An exposed, acidic protein surface poses a chemical problem: its carboxylates are already well served by water, and a binder must repay the cost of covering them while fitting the nonpolar side chains nearby. The target here, a bacterial lipoyl-binding domain-containing protein, offered such a surface to a nanobody. All structures and effects below came from computational modelling, with nothing measured.

Target sequence: MLIEVKVPELTEGVTEATLLGWNKKKGDRVAEGENLTDLETTKVVVEVVAPAAGTLVEILKEEGNEVGEGDVIARIETDA

Starting nanobody: EVQLVESGGGTVQPGGSLRLSCEVSGTVSRIQRMGWDRQAPGKQRELVATINSKGGTKYADSVKGRFAISRDKDKNTVYLEMNNLKPEDTAVYYCDVVYRSSSTGKVVRSWGQGTQVTVSS

A model of the two together, with the target as the first chain:
Amino acid sequence: MLIEVKVPELTEGVTEATLLGWNKKKGDRVAEGENLTDLETTKVVVEVVAPAAGTLVEILKEEGNEVGEGDVIARIETDA
Amino acid sequence: EVQLVESGGGTVQPGGSLRLSCEVSGTVSRIQRMGWDRQAPGKQRELVATINSKGGTKYADSVKGRFAISRDKDKNTVYLEMNNLKPEDTAVYYCDVVYRSSSTGKVVRSWGQGTQVTVSS
């Protein structure tokens, strides 16, 4: 089953973030809650974690890209 | 933990130049990006320039063409070359670093103490 990794809710009043480097690469196995990447806002760094266990099959945004809440930035193929 | 030591601030006349530097020391496993913020009196802190781990740079519109960020990866030092300085550039300039902590595994943003830049006629 293919699931989307989305930019989570950012802090109140912040709608954009800059993607920092990825901590996983295409093809890597990930666990639920495992850190995938981090987003920098004007106020804080926001962690993006895997919503479910599986394989990271697609990376849609790269380091330096700007992203907004709800943007799809990767896809995970889940086992079950 | 990291330590940020800023230097190079001072007072200059309009049109002058300054070079800020910031040395990052301590237990640093991976620096995600380095940069400079500034805060003028009575104003909100604003991002001035960043340089990421691949050397990509970003600048605030107000400083494009006048400021240049660079880094020395051998020393974990970031520089801000400021040219054609204007009175509106007067602010406390902060080194900031986003890095992955080796002890917690989390990405943290840290600022230095700041260095005063004053541009006055």

Residues are numbered sequentially along each chain, without an antibody numbering scheme. Substitutions were always in the nanobody, and each design was built on and compared with the running best.

## Design 1

R33N + V107T altered CDR1's Arg33, which formed a salt bridge with target Glu40, and CDR3's Val107, which lay against target Asp38 and Val45. Predicted affinity decreased, and no reliable binding geometry emerged. Losing the charge pair or making position 107 more polar could each have contributed.

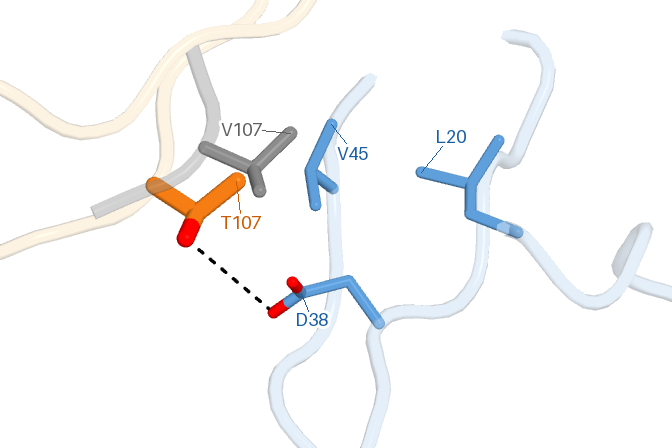
V107T near target Leu20, Asp38 and Val45, with the old side chain gray, the new one orange and target residues blue. The close-ups each come from a single predicted structure, whose polar contacts are dashed; the text goes by what most predictions agree on, which may be fewer bonds.

## Design 2

S53G + V107Y changed the same valine along with CDR2's Ser53, a hydrogen-bond partner of target Glu63. The pair was expected to reduce affinity, and the nanobody's placement became uncertain. Glycine lacks serine's hydroxyl, while tyrosine may have been too bulky.

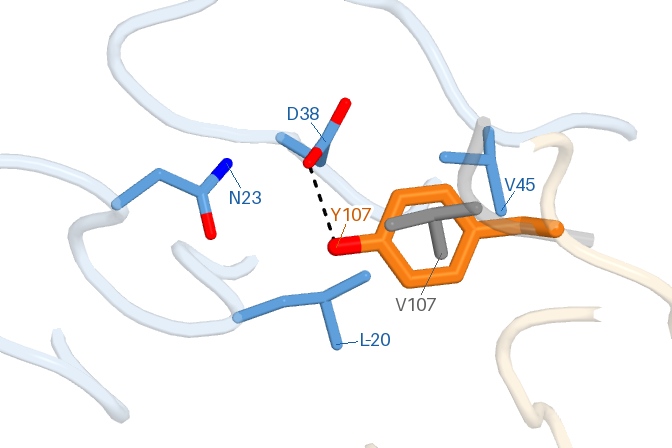
V107Y with target Leu20, Asn23, Asp38 and Val45.

## Design 3

Q32F + V107N again replaced Val107, plus CDR1's Gln32, which only grazed target Leu20, Gly21, Asn23, Asp38 and Glu63. Predicted affinity fell. Without a dependable modelled complex, a crowding ring and a polar amide beside target Val45 both remained plausible causes.

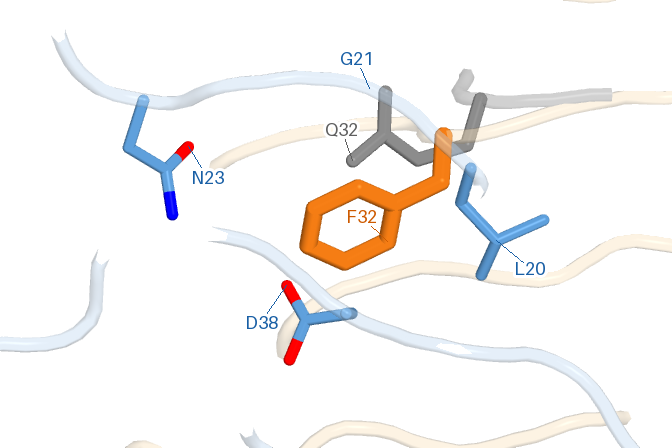
Q32F with target Leu20, Gly21, Asn23 and Asp38.

## Design 4

S53T added a methyl group to the serine that bonded to target Glu63. Predicted affinity was essentially unchanged. Thr53 kept that hydrogen bond and added a backbone one, but the nanobody's Val98 lost contact with target Leu20, perhaps offsetting the gain. The starting nanobody remained the running best.

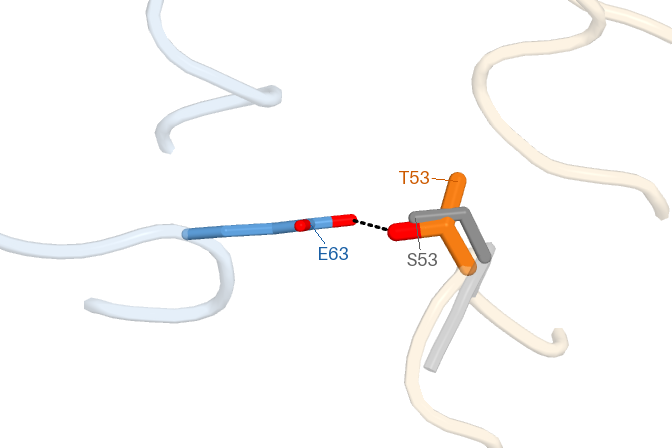
S53T beside target Glu63.

## Design 5

V98I + V107P changed CDR3's Val98, which rested on target Leu20, and Val107, which lay against target Asp38 and Val45. Predicted affinity increased, making this the running best.

Ile98 now reached target Glu40 and Val45 as well as Leu20, and Pro107 extended its contacts to target Glu47. Elsewhere, the nanobody's Gln32 hydrogen-bonded to target Asp38, its Arg33 met Leu20, and its Lys54 met Glu63. Isoleucine's extra carbon may have filled space while proline stiffened the loop, but their contributions were not separated.

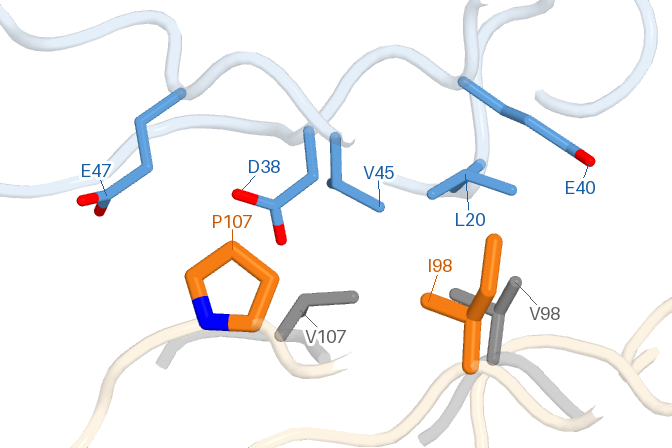
V98I + V107P with target Leu20, Asp38, Glu40, Val45 and Glu47.

## Design 6

Q32Y + P107W replaced Gln32, now touching target Leu20 and bonded to Asp38, and Pro107, seated on target Asp38, Val45 and Glu47. Predicted affinity dropped sharply, and the complex could not be modelled reliably. The aromatic rings probably demanded more room than one or both positions offered.

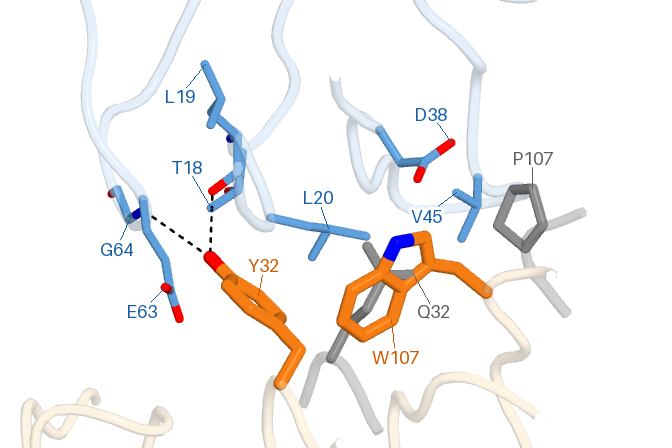
Q32Y + P107W with nearby target residues, including Leu20, Asp38 and Val45.

## Design 7

S53Y replaced a serine that held target Glu63 through side-chain and backbone hydrogen bonds. This substitution alone was expected to reduce affinity greatly, and it left the binding geometry unresolved. Since threonine had been tolerated, size was the likely problem: tyrosine carries its hydroxyl much farther from the backbone.

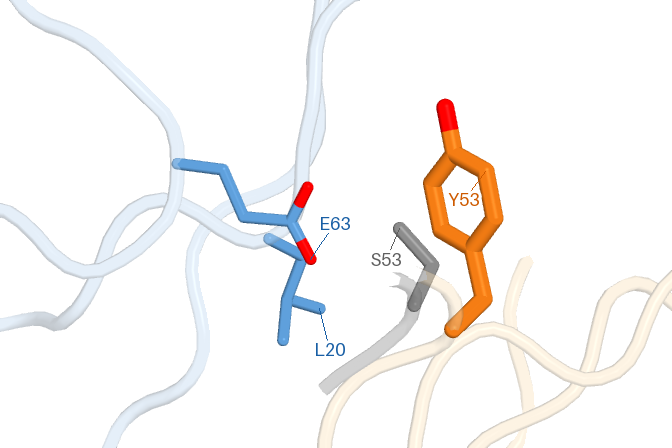
S53Y near target Leu20 and Glu63.

## Design 8

K54R + R109K swapped basic residues at CDR2's Lys54, which leaned on target Glu63, and CDR3's Arg109, which paired with target Glu40. Predicted affinity decreased.

Arg54 formed a salt bridge with Glu63, Lys109 kept the one with Glu40, and the nanobody's Arg100 gained one with target Glu47. However, its Gln32 left target Leu20, and its Lys58 lost a hydrogen bond to the backbone of target Gly64. The added charge pairs apparently did not make up for the altered fit.

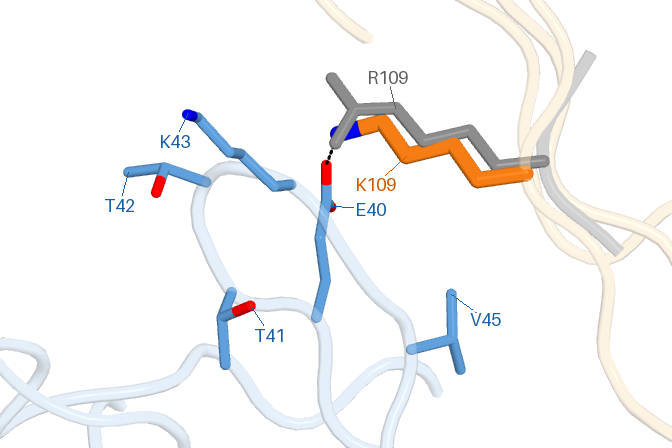
R109K with target Glu40, Thr41, Thr42, Lys43 and Val45.

## Design 9

R109Y exchanged the arginine paired with target Glu40 for a neutral aromatic residue. The change was expected to reduce affinity. Tyr109 made no lasting target contact, suggesting that a salt bridge had been given up with nothing in return.

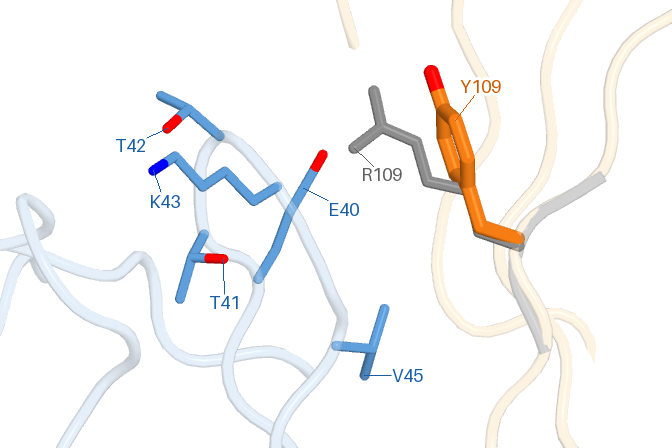
R109Y with target Glu40, Thr41, Thr42, Lys43 and Val45.

## Design 10

R30K + R100K replaced CDR1's Arg30, hydrogen-bonded to target Asn23, and CDR3's Arg100, paired with target Asp38. Predicted affinity held about level, and the pair was not kept. Lys100 preserved the salt bridge, Lys30 only brushed target Trp22 and Asn23, and the nanobody's Arg33 slipped off target Leu20. Retaining the positive charges may have been sufficient.

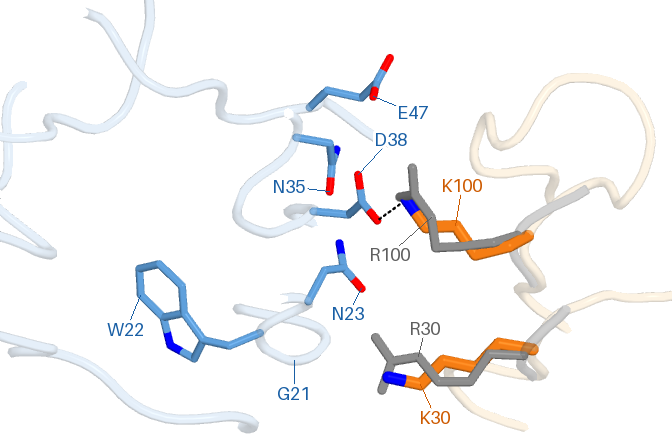
R30K + R100K with target Gly21, Trp22, Asn23, Asn35, Asp38 and Glu47.

## Design 11

Q32E + I98E introduced acids at Gln32, which contacted target Leu20 and Asp38, and Ile98, which covered target Leu20, Glu40 and Val45. A large decrease in predicted affinity followed, with no trustworthy placement. The new carboxylates would probably repel the target's own, and Glu98 would also put charge against nonpolar side chains.

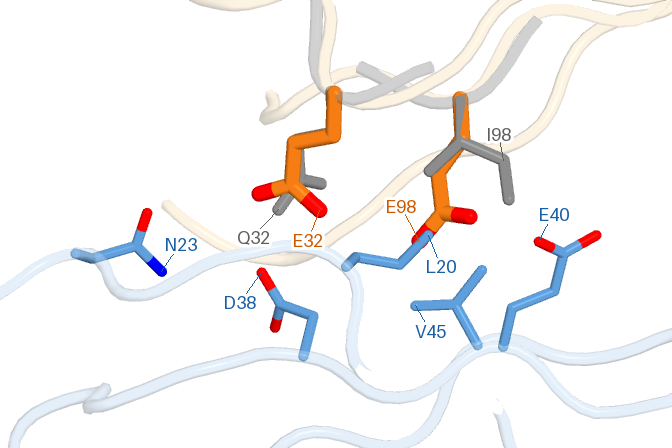
Q32E + I98E laid onto the earlier design's pose, with target Leu20, Asn23, Asp38, Glu40 and Val45.

## Design 12

R30K + S53T revisited Arg30, bonded to target Asn23, and Ser53, bonded to target Glu63. Together they were expected to enhance affinity, and this design became the running best.

Lys30 hydrogen-bonded to target Asn23 and the backbone of Trp22, while Thr53 kept serine's bonds and also nestled against Glu63. These gains seemingly outweighed the loss of nanobody Lys54's contact with Glu63 and Arg109's salt bridge with target Glu40. Both substitutions had appeared in neutral designs, so the benefit may have depended on their pairing or on the remodelled CDR3.

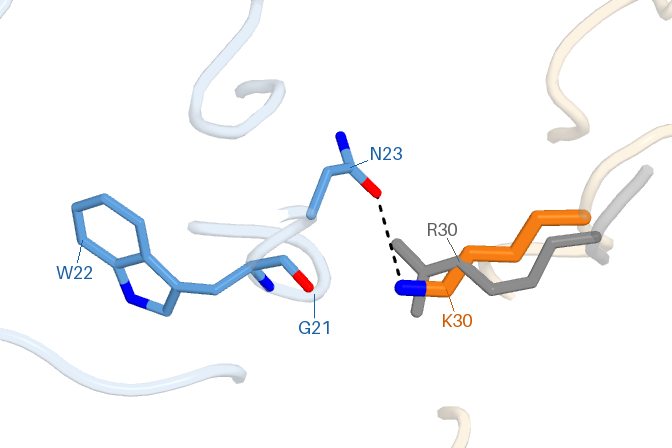
R30K with target Gly21, Trp22 and Asn23.

## Design 13

R33Y + R100G replaced Arg33, which touched target Leu20 and paired with Glu40, and Arg100, which touched target Asn35 and paired with Asp38 and Glu47. Predicted affinity fell steeply, and no credible complex was obtained. Removing both charges likely left the target's acidic cluster poorly compensated.

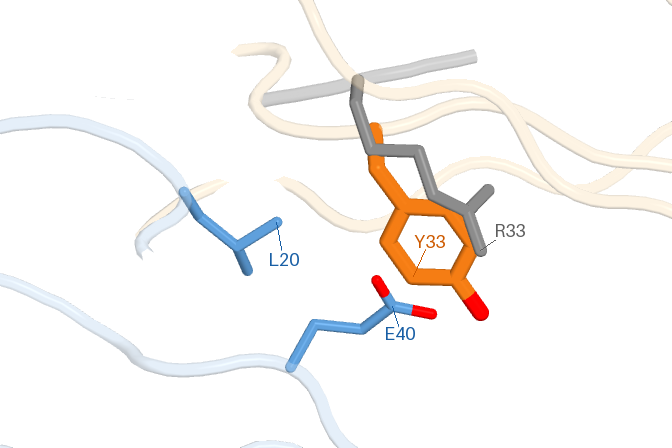
R33Y near target Leu20 and Glu40.

## Design 14

G56E added an acidic side chain at a CDR2 glycine with no persistent target contact. Predicted affinity hardly moved, so Gly56 stayed. Glu56 only skimmed target Glu63 and Gly64, while the nanobody's Lys54 regained contact with Glu63 and bonded to its backbone. This peripheral position probably let the new charge remain in water.

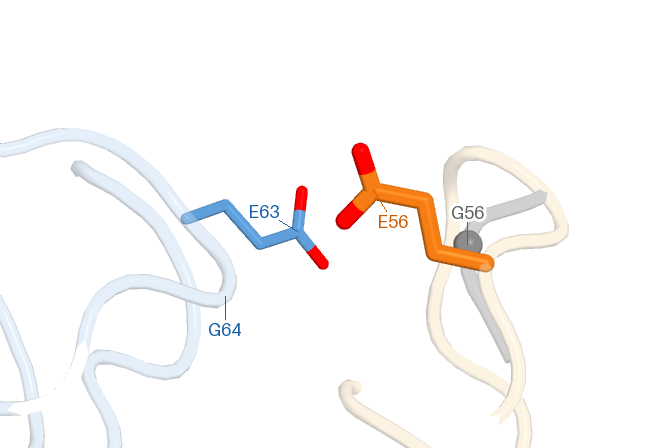
G56E near target Glu63 and Gly64.

## Design 15

R100T + P107K changed Arg100, the partner of target Asn35, Asp38 and Glu47, and Pro107, which lay on target Asp38, Val45 and Glu47. The combination was expected to reduce affinity substantially.

Thr100 made no steady contact. Lys107 took over the salt bridge with Asp38 and bonded to target Asn23, but no longer touched Val45 or Glu47. The nanobody's Arg109 gained a bond to target Thr41's backbone, yet its Gln32 lost target Leu20 and Asp38, and its Lys30 lost Trp22's backbone. Relocating the charge apparently could not replace the original arrangement.

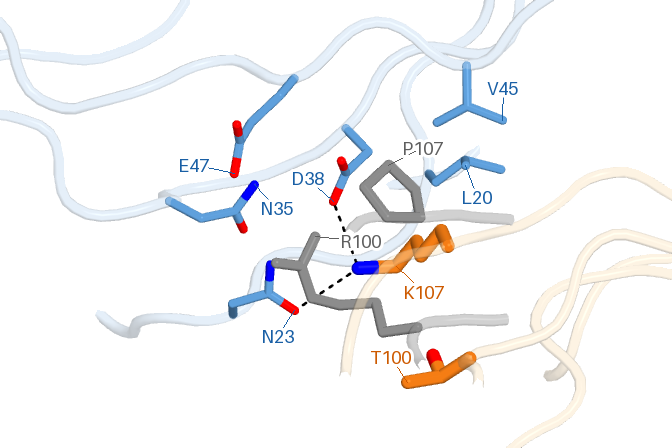
R100T + P107K with target Leu20, Asn23, Asn35, Asp38, Val45 and Glu47.

## Design 16

V28I lengthened a CDR1 valine that had no stable contact with the target. Predicted affinity increased greatly, and this became the running best. Ile28 also stayed clear of the target, but the nanobody's Gln32 now lay against target Gly21 and hydrogen-bonded to its backbone. Isoleucine may have repositioned the loop, although the contacts alone did not explain so large an effect.

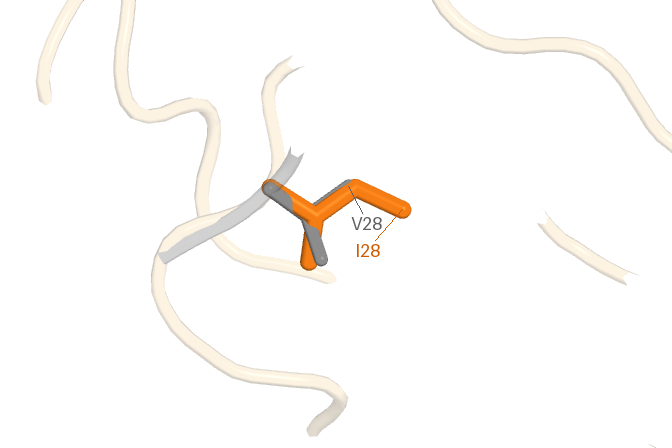
V28I, with no target residue close enough to be drawn.

## What the predictions favored

The best design overall was design 16, carrying V28I + R30K + S53T + V98I + V107P. Its interface was modelled with confidence, and its predicted affinity was far above that of the starting nanobody.

Final nanobody: EVQLVESGGGTVQPGGSLRLSCEVSGTISKIQRMGWDRQAPGKQRELVATINTKGGTKYADSVKGRFAISRDKDKNTVYLEMNNLKPEDTAVYYCDVIYRSSSTGKPVRSWGQGTQVTVSS

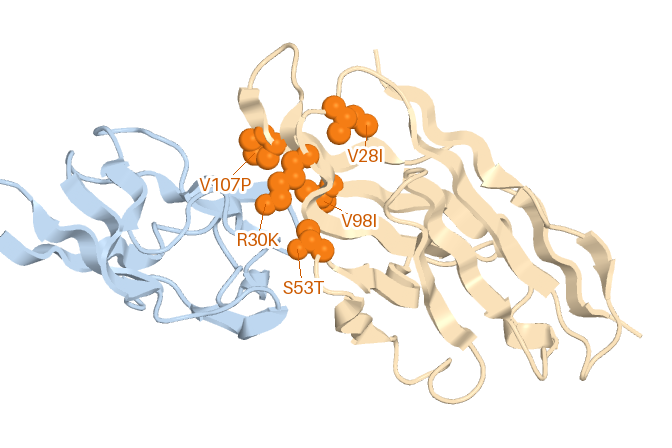
The final complex, with the target pale blue, the nanobody pale orange and side chains that differ from the start as orange spheres.

The predictions favored compact nonpolar residues, the nanobody's Ile98 and Pro107, over target Leu20 and Val45. Around them, basic side chains answered the target's acids: Arg33 met Glu40, Arg100 met Asp38 and Glu47, and Lys58 met Glu66. Tyrosine was a poor replacement for the nanobody's Arg109, although that arginine's salt bridge did not persist.

Well-placed hydrogen bonds completed the modelled interface, from Lys30 to target Trp22 and Asn23, from Gln32 to target Gly21 and Asp38, and from a small hydroxyl residue at 53 to target Glu63, which the nanobody's Asn52 also touched. Behind these contacts, isoleucine was preferred to valine at nanobody position 28.

The predictions disfavored tyrosine at nanobody position 53. On evidence from paired substitutions only, they also argued against aromatic rings at 32 or 107, polar residues at 107, acids at 32 and 98, and removing the positive charge at 33 or 100.